# A nanobody against a DUF2795 domain, mutation by mutation

## The target and its site

Our target was a DUF2795 domain-containing protein from Micrococcales; the name marks a domain of unknown function. The sequence may cover only one domain of the protein.

Target sequence: MSTVHGAGGADPEATLAADLAGLRVALAEHPFPTRQDDLIAACIGRGVPARLCCRLSRLTRTREYASMAEVCADIVRVEEEAHALDG

The binder was a nanobody of 124 residues, numbered sequentially along the chain shown.

Starting binder sequence: QVQLVESGGGLVQAGGSLRLSCAASERIFSSKVMGWFRQAPGKEREFVAAIIRIGGVTDYADSVKGRFTISRDNNKNTISLQMNSLKPEDTAVYYCAASNNLSDIRRGENYAHWGQGTQVTVSS

Predicted complex (target, then binder):
């Protein structure tokens, strides 16, 4: 799980936090409520790194998000589930 | 035994400021999200603000955006709510809450731990 994903000293939490900061900047003027497809389209239109778009691509397609914080919370949830920590 | 304790409430004139604090046990402070909710007499409890542990990402109800600031102090195991430009409609009991459920951080039903509340009264 999880800890073996690190490549040579990268802190997964620090990387996730940096990616969230990048998304917040890229989507600072994005209108809410929104859905995954609109978020991805906005990021592609702004030319953000593919890694950030990948974070969004793992979200639920049908969920409506009321704020950027809800988007970020869901990204964290998905990433923590990928690291196999229940609870 | 109480694991979340709010403080800093009181009476303030409209336009004034207050800072609320919420002290948490180490176990509860490690929660994935912590937040503030409020309940005025005769009304349902409503979301005010939340902060996600990873990244420190904050969320605010529209009614408080630009006036309230949530923050987190990892050294003191506290979150705070700085409330500026207070209005009479901000009068309520303010509750600190914590959860490991990130599915909907604005829903009070998703929060597992709650403080006892602190009264904020804003006079006109």
């Amino acid at each position: 799980m999880s800890t073996v994903h690190g490549a040579g000293g990268a802190d997964p939490e620090a990387t996730l936090a940096a990616d969230l900061a990048g998304l917040r900047v890229a989507l600072a003027e994005h209108p809410f409520p929104t859905r995954q497809d609109d978020l991805i389209a906005a990021c592609i239109g702004r030319g953000v790194p593919a890694r950030l778009c990948c974070r969004l691509s793992r979200l639920t397609r049908t969920r409506e998000y009321a704020s950027m914080a809800e988007v970020c919370a869901d990204i964290v949830r998905v990433e923590e589930e990928a690291h196999a920590l229940d609870g | 035994q109480v694991q979340l304790v709010e403080s800093g409430g009181g009476l303030v004139q409209a336009g004034g400021s207050l800072r609320l604090s919420c002290a948490a046990s180490e176990r509860i402070f490690s929660s994935k999200v912590m937040g503030w909710f409020r309940q005025a007499p005769g009304k349902e409890r409503e979301f005010v603000a939340a902060i996600i542990r990873i990244g420190g990402v904050t969320d605010y109800a529209d009614s408080v955006k630009g006036r309230f600031t949530i923050s987190r102090d990892n050294n003191k195991n506290t979150i705070s709510l700085q409330m500026n430009s207070l209005k009479p409609e901000d009068t309520a009991v303010y509750y600190c809450a914590a959860s490991n459920n990130l599915s909907d951080i604005r829903r009070g039903e998703n929060y597992a731990h709650w403080g006892q509340g602190t009264q904020v009264t804003v006079s006109s």

Structures and binding effects alike were computed here; nothing was measured in a laboratory.

The modelled site lay mostly on target helices. Leu16, Ala17, Leu20, Ala69, Cys72, Ala73 and Val76 gave it a greasy middle, while Glu13, Glu70, Asp74, Arg77 and Glu80 supplied charge. Arg63, Ala66 and Ser67 sat in loops.

In the starting model, the binder's CDR2 put Ile52, Ile54 and Val57 against the greasy middle, with Arg53 paired to target Glu13 and Asp59 to target Ser67. CDR1 offered Lys32 to target Glu80. CDR3 contributed Leu102, Ile105 and Arg106, the last paired with target Glu70. Each variant below was built on the current lead, which at first was this starting design.

## p.Ser103Arg + p.Ala112Asp

Both mutations fell in CDR3. Ser103 made a backbone hydrogen bond to target Arg63, while Ala112 had no steady contact with the target. The variant outperformed the starting design in silico and became the current lead. Arg103 kept the backbone bond and lay against target Arg77, although two positive charges now sat close together. Asp112 still touched nothing, so the contacts do not clearly explain the gain, nor can it be assigned to either mutation.

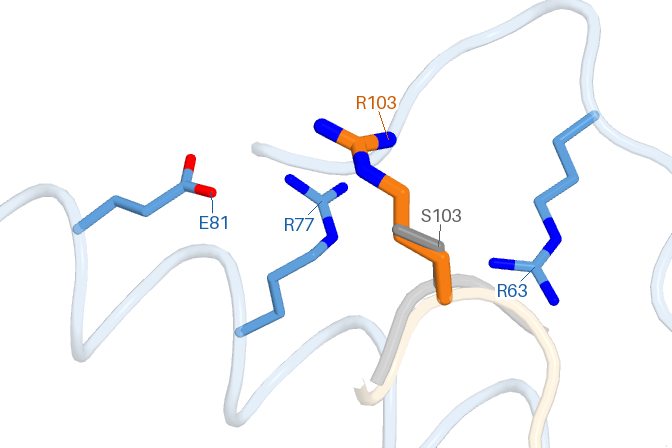
The mutation p.Ser103Arg, with the old side chain in gray, the new one in orange, and target residues Arg63, Arg77 and Glu81 in blue. Only one of the repeated predictions is pictured each time, with dashes for its possible hydrogen bonds; some don't hold up in repeat predictions, and the text doesn't count them.

## p.Asp59Leu + p.Arg103Ile

Asp59, in CDR2, hydrogen-bonded to target Ser67 and touched Ala69, but sat near the like-charged Glu70. Arg103 had the contacts just described. Computed binding went down by a large margin, and the lead stayed as it was. Leu59 made only slight contact with target Glu70, and Ile103 only grazed Arg77. Leu cannot hydrogen-bond through its side chain, so losing the link to Ser67 may have contributed.

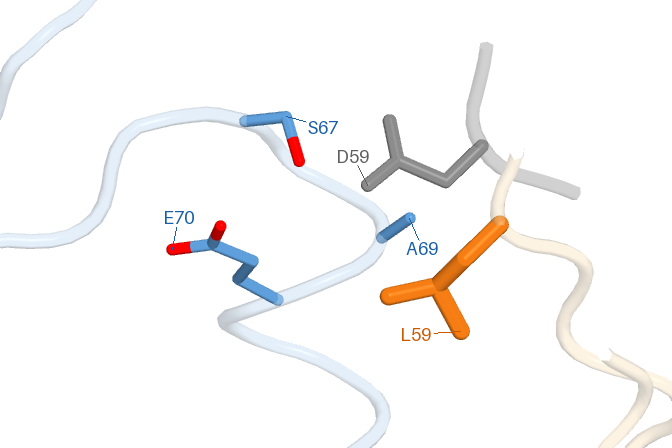
The mutation p.Asp59Leu near target residues Ser67, Ala69 and Glu70.

## p.Leu102Tyr + p.Arg103Tyr

Here two neighbors in CDR3 became aromatic. Leu102 rested on target Ala73, Val76 and Arg77; Arg103 held Arg63 through its backbone and lay along Arg77. This variant was far inferior by the score and was not carried forward. Tyr102 kept its predecessor's contacts and added a hydrogen bond to target Glu80. However, the bonds from position 103 to Arg63 and from Asp59 to Ser67 disappeared, which may have outweighed that gain.

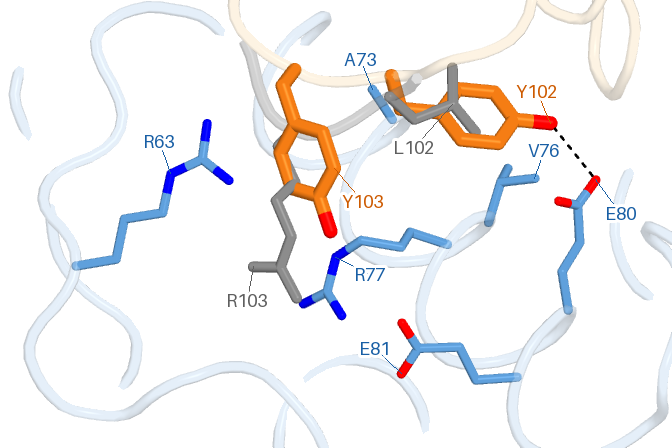
The mutations p.Leu102Tyr and p.Arg103Tyr, with target residues Arg63, Ala73, Val76, Arg77, Glu80 and Glu81.

## p.Arg53Tyr

Arg53, in CDR2, formed a salt bridge with target Glu13. Replacing it with Tyr was predicted to be harmless, with binding about the same, so the current lead was kept. Tyr53 turned to other partners, resting on target Val76 and hydrogen-bonding to Glu80. One plausible reading is that the new contacts roughly repaid the lost charge pairing.

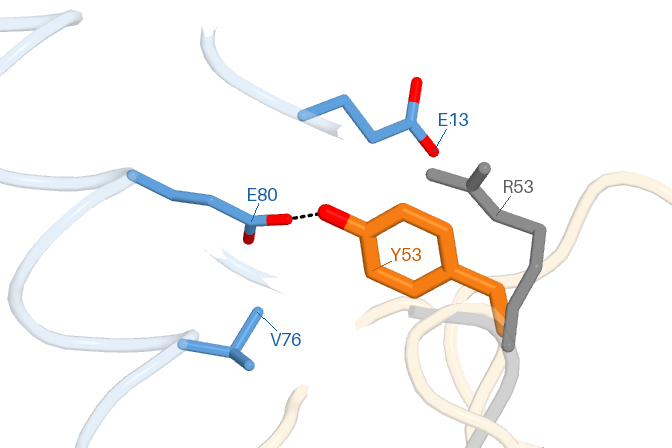
The mutation p.Arg53Tyr beside target residues Glu13, Val76 and Glu80.

## p.Lys32Arg + p.Arg53Lys + p.Leu102Tyr

Lys32, in CDR1, touched target Glu80 and formed a salt bridge with it. Arg53 paired with Glu13, and Leu102 covered Ala73, Val76 and Arg77. The triple variant was expected to be a much weaker binder, and the lead did not change. Arg32 kept its salt bridge and Tyr102 again gained a hydrogen bond to Glu80, but Lys53 found no steady partner. The lost pairing with Glu13 may have hurt, though the three mutations cannot be separated.

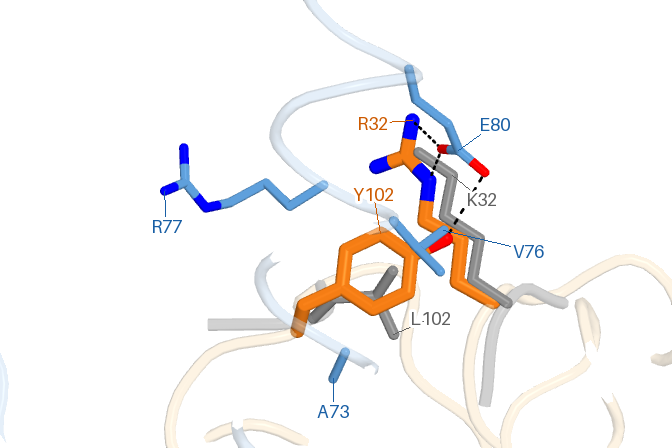
The mutations p.Leu102Tyr and p.Lys32Arg, with target residues Ala73, Val76, Arg77 and Glu80.

## p.Val57Glu + p.Thr58Tyr

Val57, in CDR2, sat against target Arg24, Ala69 and Cys72, while its neighbor Thr58 only brushed Ala69. The pair was predicted to be strongly harmful and was set aside. Glu57 kept all three contacts and even gained a salt bridge with target Arg24; Tyr58 did no more than Thr58 had. Placing a charge beside Ala69 and Cys72 may have cost more than the salt bridge returned.

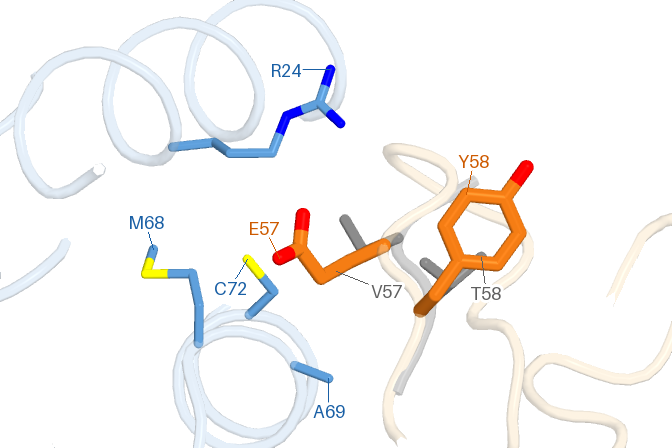
The mutations p.Val57Glu and p.Thr58Tyr around target residues Arg24, Met68, Ala69 and Cys72.

## p.Val57Phe

The same Val57 was next replaced alone, by a large aromatic residue. The variant underperformed the current lead in silico, by a plain margin, and was not kept. Phe57 actually touched more of the target, adding Leu20 and Met68 to the three residues Val57 had met. More contact did not mean better predicted binding, perhaps because the larger side chain fitted less comfortably.

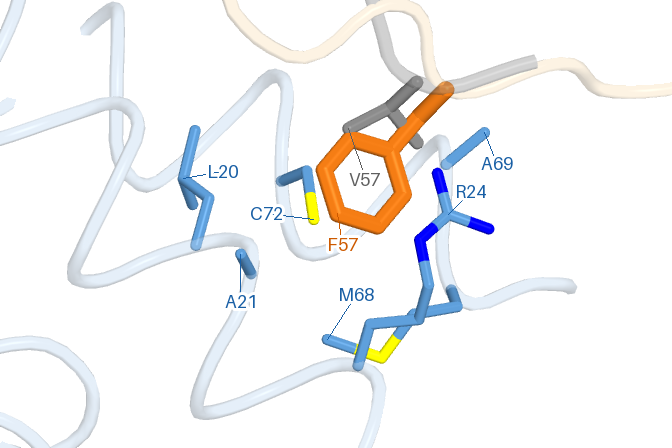
The mutation p.Val57Phe among target residues Leu20, Ala21, Arg24, Met68, Ala69 and Cys72.

## p.Asp104Phe

Asp104, in CDR3, had one notable neighbor on the target, the like-charged Glu70. With Phe in its place, computed binding went up, and this variant became the current lead. Phe104 settled against target Arg63. Removing a negative charge from near Glu70 and placing an aromatic surface on Arg63 may both have helped.

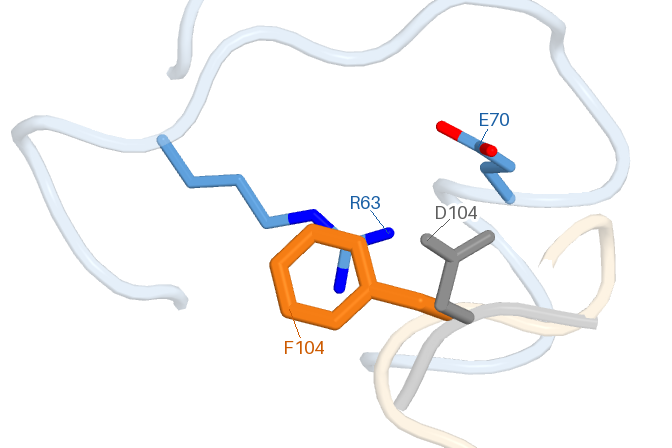
The mutation p.Asp104Phe near target residues Arg63 and Glu70.

## p.Gly55Arg + p.Asp59Tyr + p.Phe104Tyr

Gly55, in CDR2, lightly touched target Ala17 and Arg24. Asp59 bonded to Ser67, and Phe104 lay on Arg63. The triple variant was far inferior by the score, leaving the lead in place. The model did not settle on a dependable placement, so there were no new contacts to interpret. The cause stays open, as does each mutation's share.

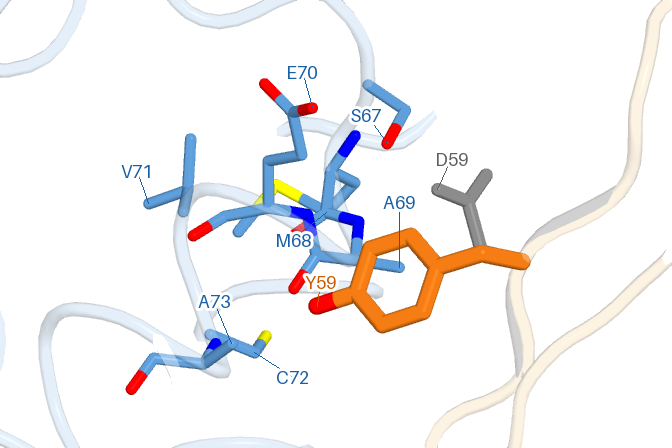
The mutation p.Asp59Tyr, laid onto the earlier design's pose, with target residues Ser67 to Ala73.

## p.Ile54Thr + p.Leu102Ile

Ile54, in CDR2, reached target Glu13, Leu16, Ala17 and Val76, and Leu102 covered Ala73, Val76 and Arg77. Swapping both was expected to give a much weaker binder, and the variant was dropped. Again no trustworthy pose emerged. Thr is more polar than Ile and may suit this greasy patch poorly, but the mutation at 102 could also have mattered.

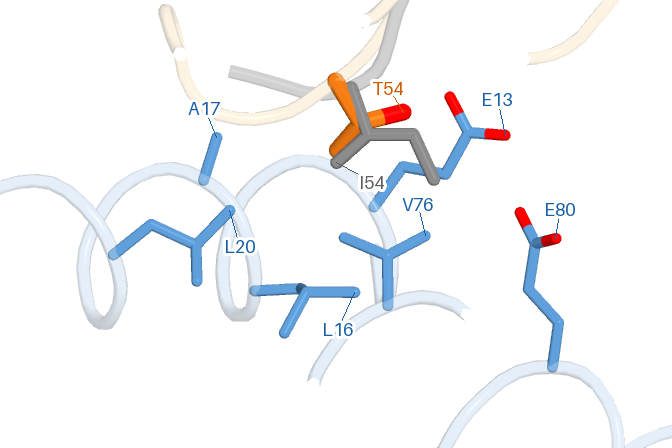
The mutation p.Ile54Thr, laid onto the earlier design's pose, with target residues Glu13, Leu16, Ala17, Leu20, Val76 and Glu80.

## p.Val57Leu

Back at position 57, Val still touched target Arg24, Ala69 and Cys72. Leu was predicted to be harmful, to a plain rather than large degree, and the lead held. Leu57 gained Leu20 but gave up Ala69. As with Phe, a bulkier greasy side chain may not have fitted as well as the compact Val.

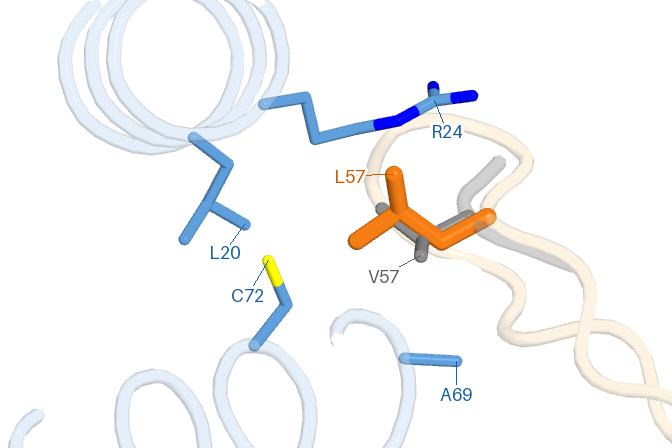
The mutation p.Val57Leu beside target residues Leu20, Arg24, Ala69 and Cys72.

## p.Ile52Val + p.Thr58Val

Ile52, in CDR2, sat against target Ala73, and Thr58 brushed Ala69. The double variant was inferior by the score, again plainly, and went no further. Val52 kept only a slight touch on Ala73, while Val58 behaved like Thr58. The smaller side chain at 52 may have left too little greasy contact.

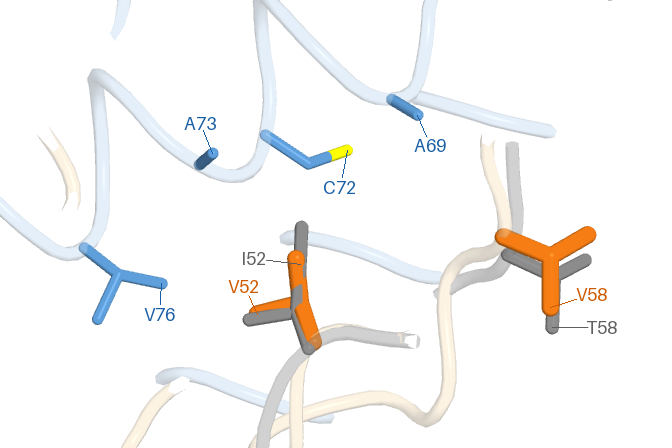
The mutations p.Ile52Val and p.Thr58Val near target residues Ala69, Cys72, Ala73 and Val76.

## p.Gly55Leu + p.Arg103His + p.Phe104Asn

These mutations spanned CDR2 and CDR3. Gly55 only skimmed target Ala17 and Arg24, Arg103 held Arg63 and lay along Arg77, and Phe104 covered Arg63. Computed binding went down sharply, so the lead was unchanged. Leu55 reached target Leu20 and Ala21, but His103 lost the bond to Arg63, Asn104 made only slight contacts, and Arg53 lost its salt bridge with Glu13. Those losses may have outweighed the new greasy contact.

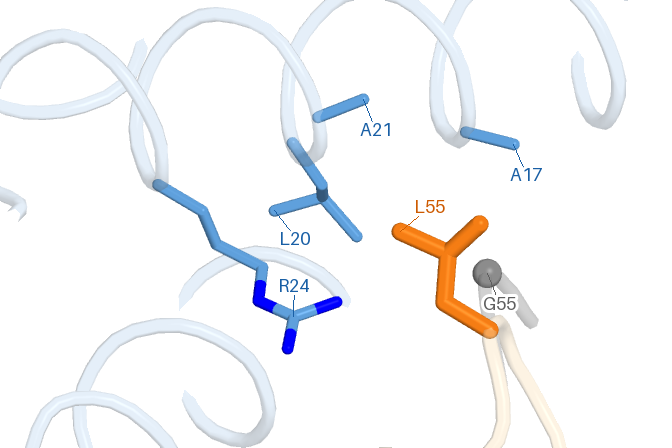
The mutation p.Gly55Leu with target residues Ala17, Leu20, Ala21 and Arg24.

## p.Val33Asp

Val33, in CDR1, had no steady contact with the target. Alone, its replacement by Asp was predicted to be strongly harmful, and the lead stood. The model gave no reliable pose, so the contacts offer no explanation.

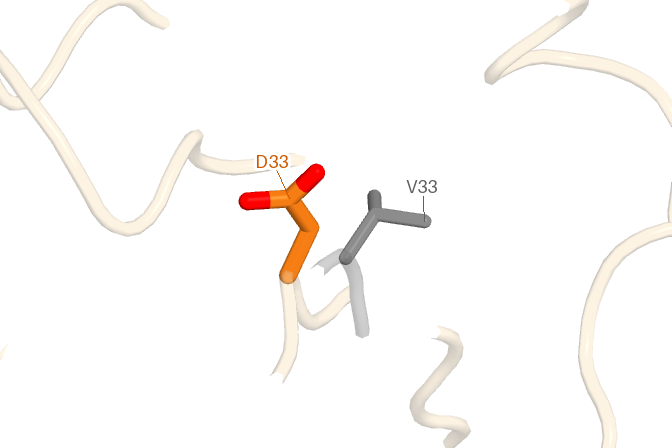
The mutation p.Val33Asp, with no target residue close enough to be drawn.

## p.Val33Asp + p.Gly56Asp + p.Arg103Ser

The Asp at 33 returned with two companions. Neither Val33 nor Gly56, in CDR2, had a steady target contact, whereas Arg103 touched Arg63 and Arg77. This variant outperformed the lead in silico and replaced it. Ser103 kept the backbone bond to target Arg63, gained hydrogen bonding to Asp74 and touched Ala73. Asp33 only skimmed Ala73, and Asp56 touched nothing. Arg53 left Glu13 but rested on Val76, while Lys32 lost Glu80. A small polar Ser may suit the spot beside Asp74, yet the gain belongs to the combination.

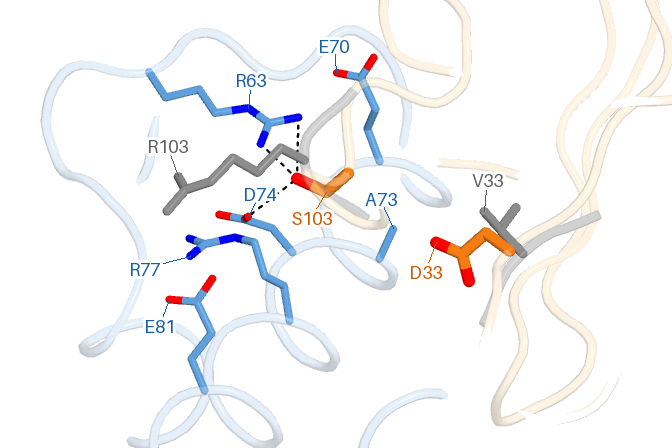
The mutations p.Arg103Ser and p.Val33Asp, with target residues Arg63, Glu70, Ala73, Asp74, Arg77 and Glu81.

## p.Phe104Asn

In the new lead, Phe104 still lay on target Arg63. Asn alone at this position was expected to make a much weaker binder, and it was not adopted. Asn104 hydrogen-bonded to Arg63 and touched Glu70, but Ser103 lost its contacts with Ala73 and Asp74. The small polar side chain may not have replaced the aromatic surface.

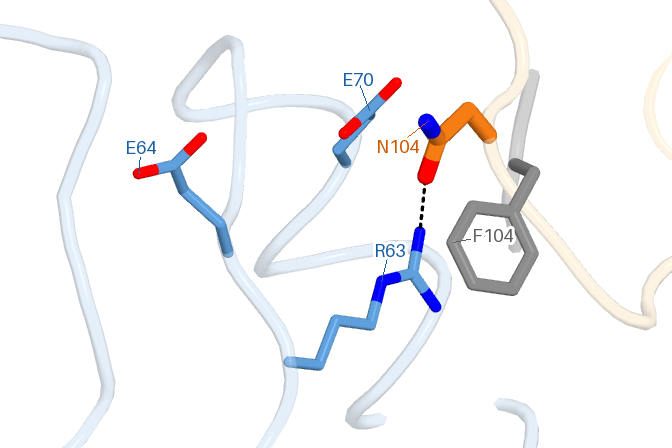
The mutation p.Phe104Asn near target residues Arg63, Glu64 and Glu70.

## p.Arg53Pro + p.Ile54Ser

Arg53 now rested on target Val76 and paired with Glu80; Ile54 covered Glu13, Leu16, Ala17 and Val76. Changing both was predicted to be strongly harmful, so the lead remained. No dependable pose was available. Pro carries no charge to pair with Glu80, and Ser offers little greasy surface, so either change may have contributed.

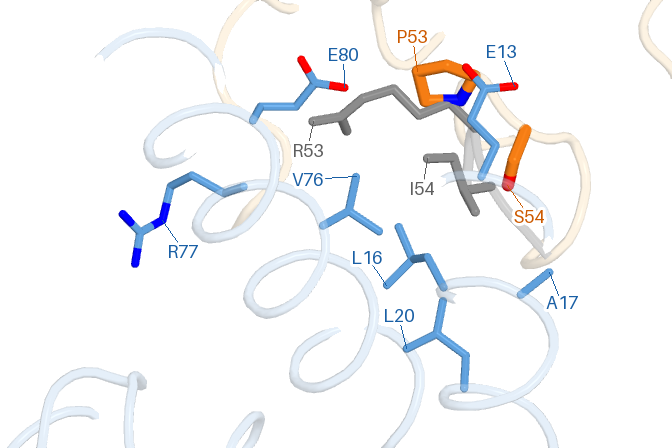
The mutations p.Ile54Ser and p.Arg53Pro, with target residues Glu13, Leu16, Ala17, Leu20, Val76, Arg77 and Glu80.

## p.Phe104His

Phe104 was replaced once more, this time by His, which is also a ring but a more polar one. The variant underperformed by a large margin in silico and was not carried forward. His104 stayed on target Arg63, while Arg53 lost its contact with Val76. The greasier character of Phe may matter here, since keeping the Arg63 contact was not enough.

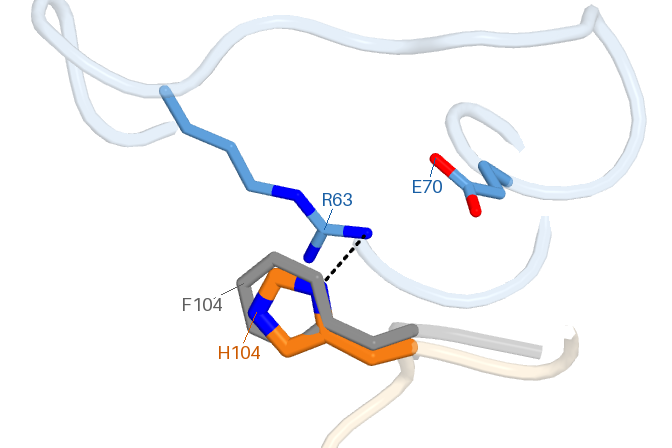
The mutation p.Phe104His beside target residues Arg63 and Glu70.

## The overall best design

The best design was the variant that combined Asp33, Asp56 and Ser103 with the earlier Phe104 and Asp112. Position 103 had thus returned to its starting residue. The design was predicted to be a far stronger binder than the starting one, and its interface was modelled with confidence.

Final binder sequence: QVQLVESGGGLVQAGGSLRLSCAASERIFSSKDMGWFRQAPGKEREFVAAIIRIGDVTDYADSVKGRFTISRDNNKNTISLQMNSLKPEDTAVYYCAASNNLSFIRRGENYDHWGQGTQVTVSS

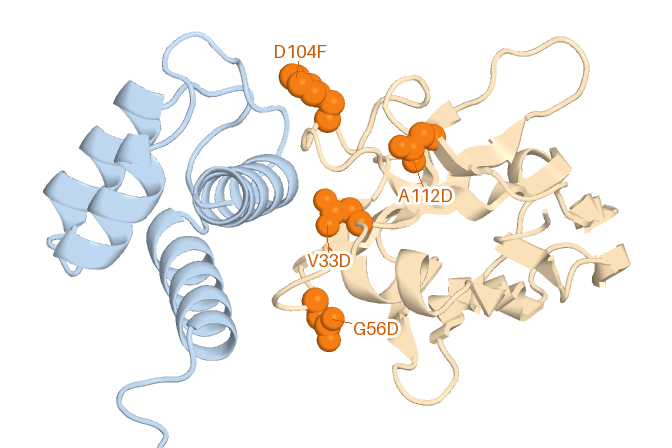
The whole final complex, with the target in pale blue, the binder in pale orange, and side chains that differ from the start as orange spheres.

## What this target wants from a binder

The predictions favored a greasy CDR2 core against the target's helices. The clearest evidence came from Val57, where Phe and Leu each scored worse alone; a compact, uncharged side chain looked best. Ile52 and Ile54 also seemed worth keeping greasy and full-sized, though their replacements were tested only alongside other mutations.

At 104, the predictions favored Phe on target Arg63. Asp was inferior, and Asn and His were each strongly harmful alone, so contact with Arg63 by itself did not suffice.

Around this core, polar partners appeared useful. Asp59 bonded to target Ser67, and both variants that replaced it scored far worse, always in company. Position 53 tolerated Arg or Tyr, each able to engage the target's acidic residues; Lys and Pro appeared only in poor combinations. Ser103 served the best design, but Arg had also done well there in an earlier lead, so that preference depends on context.

Leu102 is best left alone for now, as Tyr and Ile appeared only in variants that scored far worse. The same caution covers bulk at Gly55. Finally, Asp33 was harmful alone yet present in the best design, a reminder that these predictions favor judging some mutations together.